# An antibody Fv against the [ribosomal protein bS18]-alanine N-acetyltransferase

A surface that mixes hydrocarbon, charged side chains and exposed backbone makes conflicting demands. A binder must cover the nonpolar groups while compensating the polar ones for the water they lose. A site on the gammaproteobacterial [ribosomal protein bS18]-alanine N-acetyltransferase poses this problem across a helix, neighbouring loops and the end of the chain. All structures and binding effects here are computed, not measured.

Target sequence: MKIELLSPHDVAAVLQIEQQANLYPWQQSAFLSSFADSYFSYKLLDNSGSIVGFYIAQLILEQLELFNICVAQAEQGKGYGRILLQHFLQEGAARGASEVFLEVRSSNLAAIALYQRYGFTKTGLRKGYYVSSSGKEDALLMSCIL

Starting Fv: VH: QVQLQESGPGLVKPSETLSLTCTVSGFSASKSSVHWVRQAPGKGLEWLGVITSNGITFYNTPFTSRLTISVDTSKNQFSLKLSSVTAADTAVYYCARLPTRRGHHWGQGTLVTVSS VL: EIVLTQSPDFQSVTPKEKVTITCRASQSVRDYLHWYQQKPDQSPKLLIKHATTLESGIPSRFSGSGSGTDFTLTINSLEAEDAATYYCQQSQSSPITFGQGTKLEIK

Predicted starting complex, target first:
């Protein structure tokens, strides 16, 4: 397994992963906007060089935000989300980040549990922030100190 | 005034464990990452690892099997243990906050000699 | 792992001369490149952060330039107290790495 910087040439592949893994996926324009200088985004590769997951992050001053973290549907349940989260925190620490923020669907209990294991705590709620099958779903705000 | 101060035995025998403490003041050990860096006599700087403020550690690859970095927030102290040392581990050891908006600060360093 | 290669390894210099030290990264570090000065028996002292930003309290004769893979530290009018070893350091990616150092001595 290898972790490498995401490049603009990867957008088609990560868009397919996003579309297969999420009911309400990011659009191509969101991925393309994430190559500005303040972003750092990485892909996880298997031994054959295929992308199995990725994350999108932005660091402004010392505030780090995880915008998206995604594991290919066929590769879920193998600990790859944890590997990506660990790498994200490691790279944030290297770059001098002091606070880390994320937003997660309140129904995504597995992701919330993973984040709590890595020191994230609940800091707030945005009512009706996400689109869902029942119309809207709350976003749980989480943060940690690095 | 932010200060970091390394302490520990100056002499360690081969095959034993090198153990150091970094006592910090002017900031809370629970609110900042701390890095460990060493420098062999006459040589350059080598990053060993970091512990984040939430207790997660990342080690440089050559040290992953021998290095343990930890924190005791009640004592405002960080610790480094390096097992199975050889003469190649003789160095000045530093604890440091690397450049951030919160500043940068290095300890004075402590020389550890590995000798039988 | 990102390798930083400094040039030169050693330079004997005369006061008031302009001194240039380079650091080349094996892959882009954007502007996450920092410069340190180290005098004998002292810990490293930060001079320049993020390629170009002069650290508070550092004399204006020091400056940094570059981005991506090629970086330069310049001392525009060398003083005797500037005899030291200089290191570049990247923080773009773990593991954090340092250049091999550049030693400046006074003629």
């Amino acid at each position: 397994m290898k972790i490498e910087l995401l490049s603009p040439h990867d957008v088609a592949a990560v868009l397919q992963i996003e579309q297969q893994a999420n009911l309400y996926p990011w659009q191509q324009s969101a991925f393309l906007s994430s190559f500005a200088d303040s972003y750092f985004s990485y892909k996880l590769l298997d031994n054959s060089g295929s992308i199995v997951g990725f994350y999108i992050a932005q660091l402004i001053l010392e505030q780090l935000e995880l915008f998206n973290i995604c594991v290919a549907q066929a590769e879920q349940g193998k600990g790859y989300g944890r590997i990506l989260l660990q790498h994200f925190l490691q790279e944030g620490a290297a770059r001098g980040a002091s606070e880390v923020f994320l937003e997660v669907r309140s129904s995504n209990l597995a992701a919330i549990a993973l984040y709590q294991r890595y020191g994230f705590t609940k800091t707030g709620l945005r009512k009706g922030y996400y689109v869902s099958s029942s119309g809207k779903e709350d976003a749980l705000l989480m943060s940690c100190i690095l | 005034q932010v200060q970091l101060q390394e302490s520990g035995p100056g002499l360690v025998k081969p095959s034993e464990t090198l153990s150091l403490t970094c006592t910090v003041s002017g900031f809370s050990a629970s609110k900042s990452s701390v890095h460990w860096v060493r420098q062999a006599p006459g040589k350059g700087l080598e990053w060993l690892g970091v512990i984040t403020s939430n207790g997660i550690t990342f080690y440089n690859t050559p040290f992953t099997s021998r290095l343990t970095i930890s924190v005791d927030t009640s004592k405002n102290q960080f610790s480094l243990k390096l097992s199975s040392v050889t003469a190649a581990d003789t160095a000045v050891y530093y604890c440091a906050r690397l450049p951030t908006r919160r500043g940068h600060h290095w300890g004075q360093g402590t020389l550890v000699t590995v000798s039988s | 792992e990102i390798v930083l290669t400094q040039s030169p390894d050693f330079q004997s210099v005369t006061p008031k001369e302009k001194v240039t030290i380079t650091c080349r990264a094996s892959q882009s570090v954007r502007d996450y490149l920092h410069w340190y000065q180290q005098k004998p028996d002292q810990s490293p002292k930060l001079l320049i952060k993020h390629a170009t930003t002069l650290e508070s309290g550092i004399p204006s004769r020091f400056s940094g330039s570059g981005s991506g893979t090629d970086f330069t530290l310049t001392i525009n009018s060398l003083e005797a107290e500037d005899a030291a070893t200089y290191y570049c350091q990247q923080s773009q990616s773990s593991p954090i790495t340092f250049g091999q150092g550049t030693k400046l001595e006074i003629k």

Numbering is sequential along each chain. Antibody residues carry VH or VL, and all others belong to the target. Each mutant is built from and compared with the working design, the best so far.

## The helix and its flanks

By the model's reckoning, the mutant combining VH Lys31→Leu and VH Phe58→Lys is a far weaker binder than the starting Fv. VH Lys31, in CDR-H1, only grazes Ile145, whereas VH Phe58, in CDR-H2, rests against the helix at Leu89 and Gln90. Replacing a packed ring with a charge is plausibly costly, but the mutant has no reliable pose and neither change is isolated.

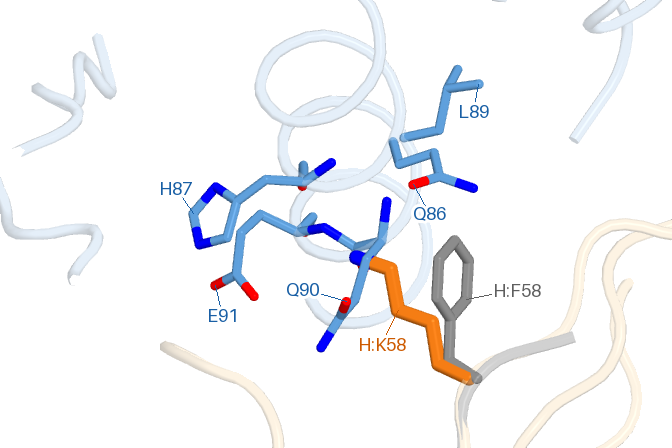
VH Phe58→Lys overlaid on the earlier pose, with the old side chain gray, the new one orange and target residues, including Leu89 and Gln90, blue. Dashes in these pictures mark polar contacts in a single prediction; the text follows the consensus of the predictions, so the two can differ.

Once VL Ser94→Tyr is made, the predicted interaction is severely undermined. This CDR-L3 serine hydrogen-bonds to Gln90 and Glu91, and its backbone also bonds to Glu91. The tyrosine's contacts are uncertain, but its ring may be too large to lie so close to the helix.

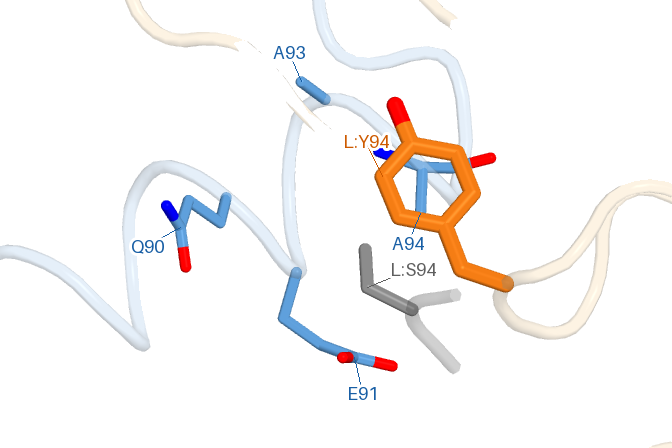
VL Ser94→Tyr beside target Gln90 and Glu91.

The VL Gln92→Asp mutant, also built from the starting Fv, is predicted to be much the weaker binder. The CDR-L3 glutamine bonds to Arg95 through its own backbone, which aspartate could also do. With no dependable pose for the mutant, the contacts leave the loss unexplained.

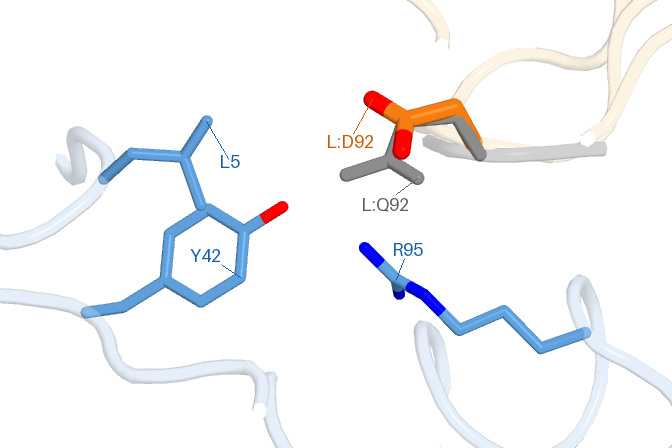
VL Gln92→Asp overlaid near target Tyr42 and Arg95.

As for VL Ser91→Glu, the Fv ends up binding far worse in the model. The small CDR-L3 serine brushes Ala94 and Arg95, and the mutant cannot be placed with confidence. Glutamate may lack room, or lose water without pairing with the arginine.

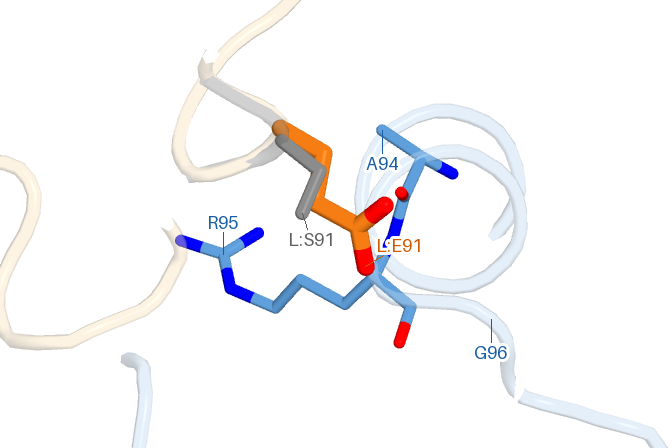
VL Ser91→Glu overlaid near target Ala94, Arg95 and Gly96.

VL Tyr32→Arg together with VL Ser94→Asn is flagged by the prediction as probably far looser. The CDR-L1 tyrosine lies against Arg95, while the serine bonds to Gln90 and Glu91. No trustworthy pose shows what replaces these contacts, and this mutant alone cannot apportion the loss. The starting Fv remains the working design.

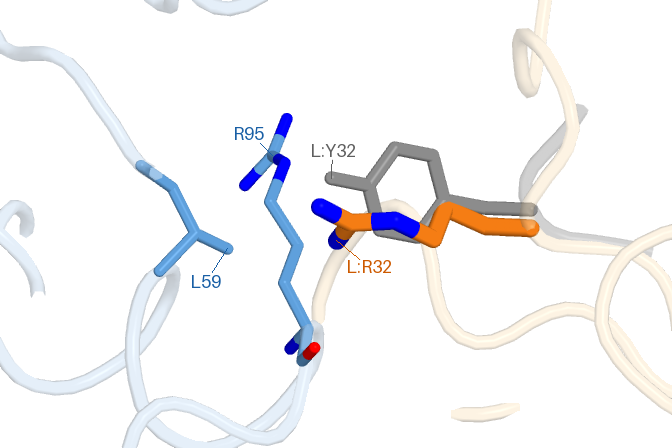
VL Tyr32→Arg overlaid near target Leu59 and Arg95.

## The chain end and the Leu61 loop

For VH Ser53→Pro with VH Arg101→Phe, the computed binding outlook is likely positive, and both changes enter the working design. In CDR-H2, proline keeps serine's packing against Ile145 and Leu146 but gives up its hydrogen bonds to their backbone. In CDR-H3, phenylalanine keeps arginine's contact with Leu61 but loses the packing and backbone bond to Glu62. Elsewhere, VL Ser93 gains a hydrogen bond to Glu91, and VH Ser33 loses its bond to the Leu146 backbone. Proline may stiffen its loop, and a nonpolar ring may suit Leu61, but neither can be credited alone.

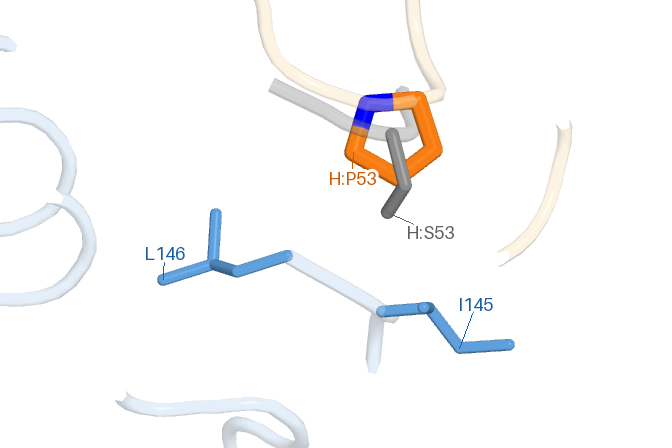
VH Ser53→Pro beside target Ile145 and Leu146.

By the model's reckoning, VH Phe101→Tyr gives about as good a binder as the working design, so phenylalanine stays. Tyrosine still touches Leu61 and adds packing and a backbone hydrogen bond to Glu62. Possibly offsetting this, VH Arg102 loses its salt bridge with Glu62, VH Thr100 leaves Gly96, and VH Phe58 leaves Gln86.

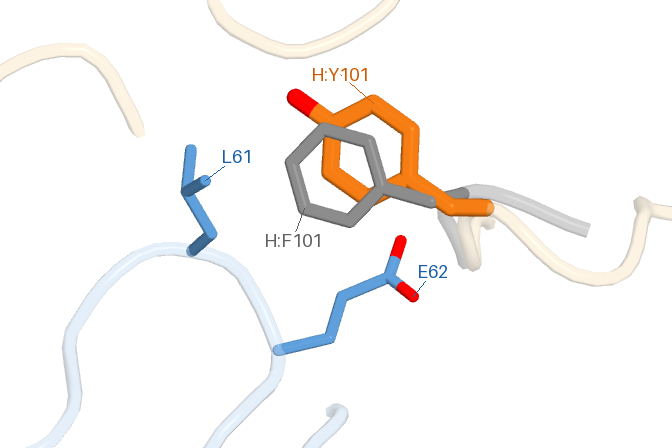
VH Phe101→Tyr beside target Leu61 and Glu62, with the earlier Fv overlaid on the new pose.

## Around Glu91 and Ala94

Once VH Phe58→Tyr is made, the predicted interaction is strengthened, and the change is kept. Phenylalanine lies against Gln86, Leu89 and Gln90, whereas tyrosine meets Gln90 and Ala94 and hydrogen-bonds to Glu91. The pose shifts, bringing framework VH Trp47 onto Ala94 and VH Val50 onto Ala93 and Ala94. VH Pro53 parts from Ile145, VH Thr100 from Gly96, and VH Arg102 loses its salt bridge with Glu62. A ring that both packs and donates a hydrogen bond seems well matched to this partly polar helix.

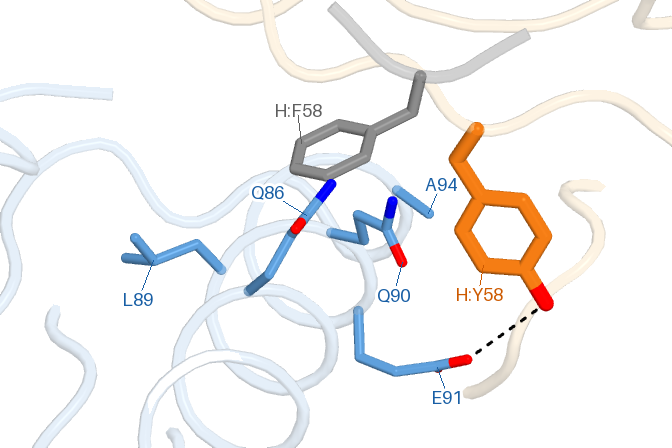
VH Phe58→Tyr beside target Gln90, Glu91 and Ala94.

The VL Ser94→Asn mutant, built from this new working design, is predicted to be far weaker. Serine and asparagine both hydrogen-bond to Glu91, so the contacts do not explain the difference. Taken with the tyrosine result at this position, it suggests a need for a small side chain.

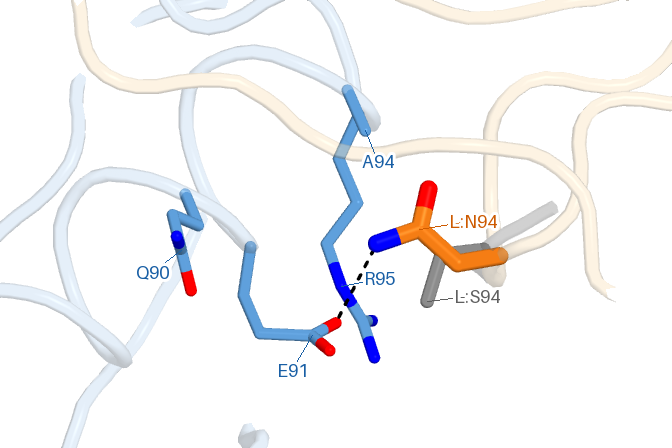
VL Ser94→Asn beside target Gln90, Glu91 and Ala94.

As for VL Ser91→Glu in this background, modelled binding again ends up far worse. Serine now only skims Arg95, and the mutant again yields no credible pose. A nearby positive charge is apparently not enough to accommodate a long acidic side chain.

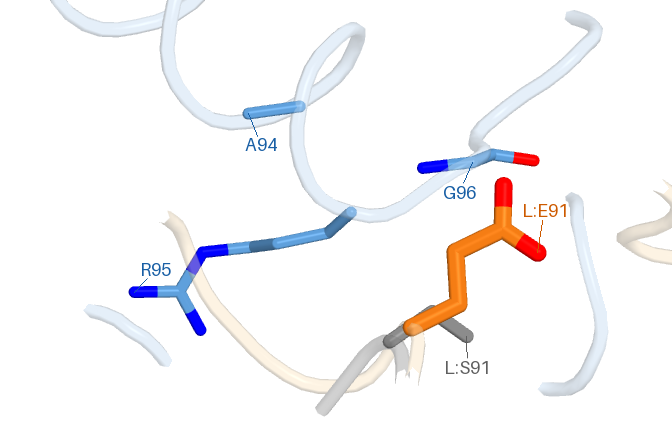
VL Ser91→Glu overlaid near target Ala94, Arg95 and Gly96.

The prediction flags VL Ile96→Pro as probably tighter, and it joins the working design. Both residues pack against Ala94 from CDR-L3, while VH Val50 loses its own contact with that alanine. The contacts offer no reason for the gain, although proline may hold the loop in a favourable shape.

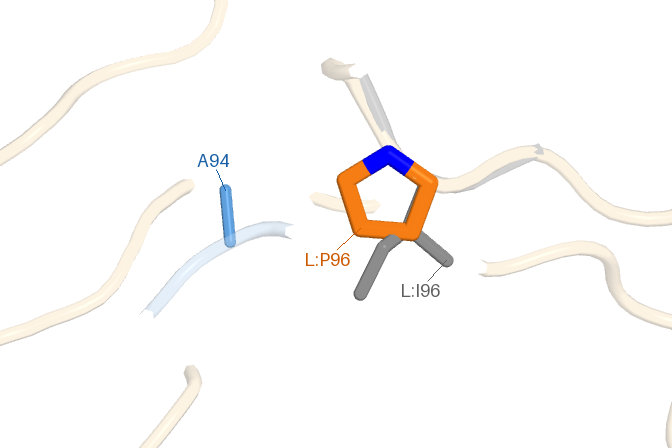
VL Ile96→Pro beside target Ala94.

## Across the loop, helix and chain end

For VL Tyr32→Arg alone, the computed outlook is likely neutral, and tyrosine stays. In the current pose, tyrosine packs against Leu59 and Leu61 and hydrogen-bonds to their backbone. Arginine lies along Leu59 and bonds to the backbone of Leu61 and Arg95, apparently doing similar work. This points to VL Ser94→Asn as the likelier liability in the earlier double mutant, although the background has since changed.

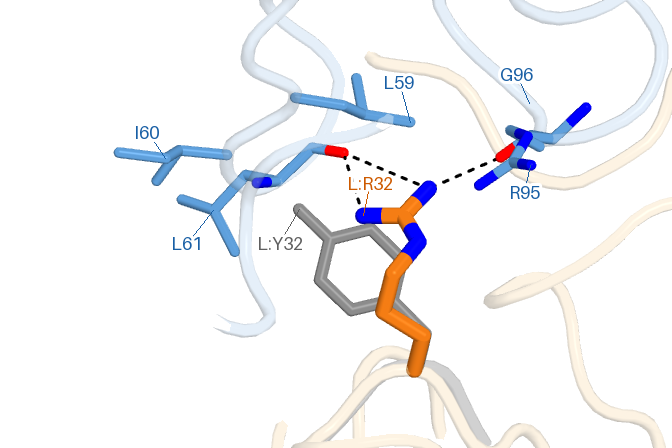
VL Tyr32→Arg beside target Leu59, Leu61 and Arg95.

By the model's reckoning, VH Tyr58→Arg is a far weaker binder than the working design. Tyrosine covers Gln90, Glu91 and Ala94 and bonds to Glu91. Arginine forms no salt bridge with that glutamate and appears at Leu61 instead. The helix seems to prefer an aromatic ring to a flexible cation, consistent with the earlier mutant carrying lysine here.

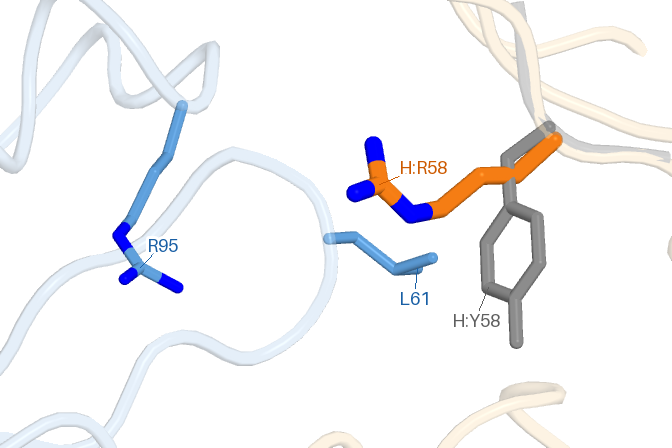
VH Tyr58→Arg with target Leu61 and Arg95, the earlier Fv overlaid on the new pose.

Once VH Pro99→Arg is made, the modelled interaction is weakened, so proline stays. This CDR-H3 proline hardly reaches Glu62, whereas arginine packs against Ser98 and bonds to the Leu146 backbone. VH Thr100 also gains a hydrogen bond to Glu62, but VH Tyr58 loses its bond and packing with Glu91. The new contacts may be worth less than those surrendered on the helix.

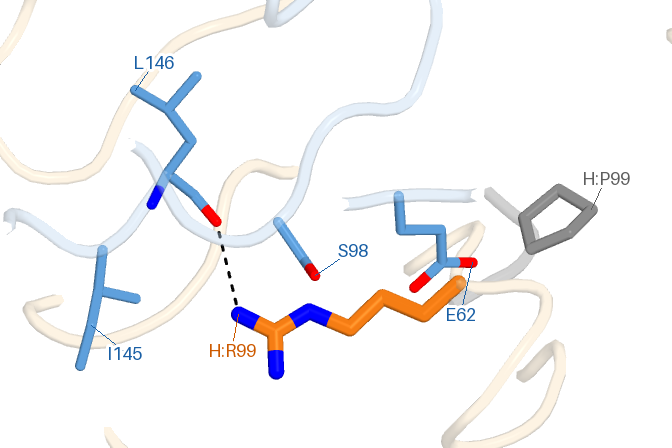
VH Pro99→Arg beside target Glu62, Ser98 and Leu146.

The VH Ser33→Asp mutant is predicted to be much weaker than the working design and is set aside. The CDR-H1 serine lightly touches Ala93 and Leu146, and the mutant's pose is unreliable. A carboxylate may be poorly solvated beside these nonpolar residues.

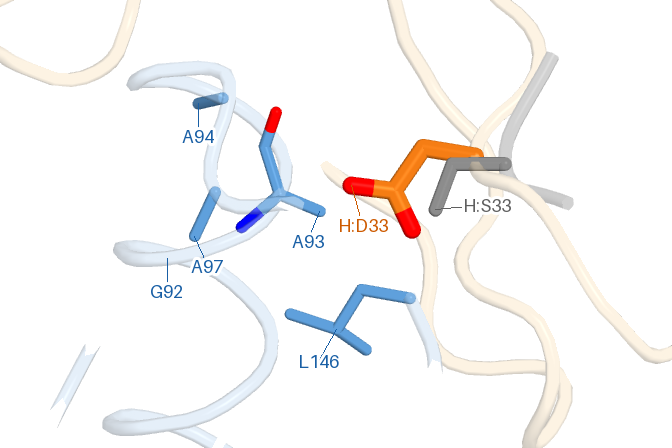
VH Ser33→Asp overlaid near target Ala93 and Leu146.

## The whole interface

The best design carries VH Ser53→Pro, VH Phe58→Tyr, VH Arg101→Phe and VL Ile96→Pro. It is predicted to bind far better than the starting Fv, and its interface is modelled with confidence.

Final Fv: VH: QVQLQESGPGLVKPSETLSLTCTVSGFSASKSSVHWVRQAPGKGLEWLGVITPNGITYYNTPFTSRLTISVDTSKNQFSLKLSSVTAADTAVYYCARLPTFRGHHWGQGTLVTVSS VL: EIVLTQSPDFQSVTPKEKVTITCRASQSVRDYLHWYQQKPDQSPKLLIKHATTLESGIPSRFSGSGSGTDFTLTINSLEAEDAATYYCQQSQSSPPTFGQGTKLEIK

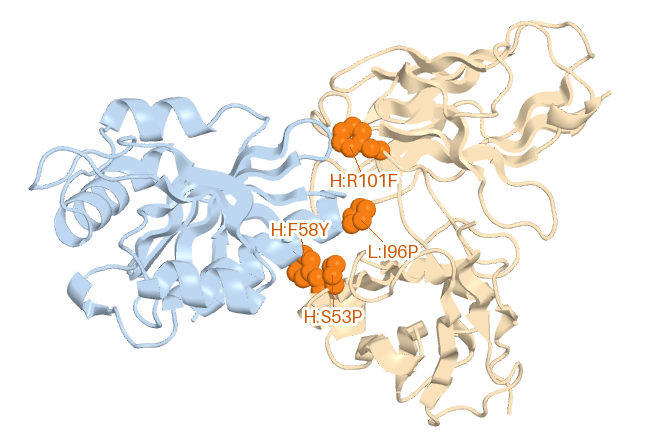
The final complex, with the target pale blue, the Fv pale orange and side chains that differ from the start as orange spheres.

On the helix, the predictions favour close packing combined with neutral hydrogen-bond donors. VH Tyr58 and the small VL Ser94 bond to Glu91, VH Ile56 covers Gln86, Leu89 and Gln90, and VH Trp47, VH Val50 and VL Pro96 supply nonpolar surface around Ala93 and Ala94.

At the Leu61 loop, they favour an aromatic ring at VH 101, either phenylalanine or tyrosine, and a side chain at VL 32 that both packs and bonds to backbone, either tyrosine or arginine. The compact VH Thr52 and VH Pro53 cover Leu146.

They disfavour acidic residues at VH 33, VL 91 and VL 92, larger side chains at VL 94, and arginine at VH 58 or VH 99. Even where a small residue makes little contact, they counsel against assuming that there is room for bulk or charge.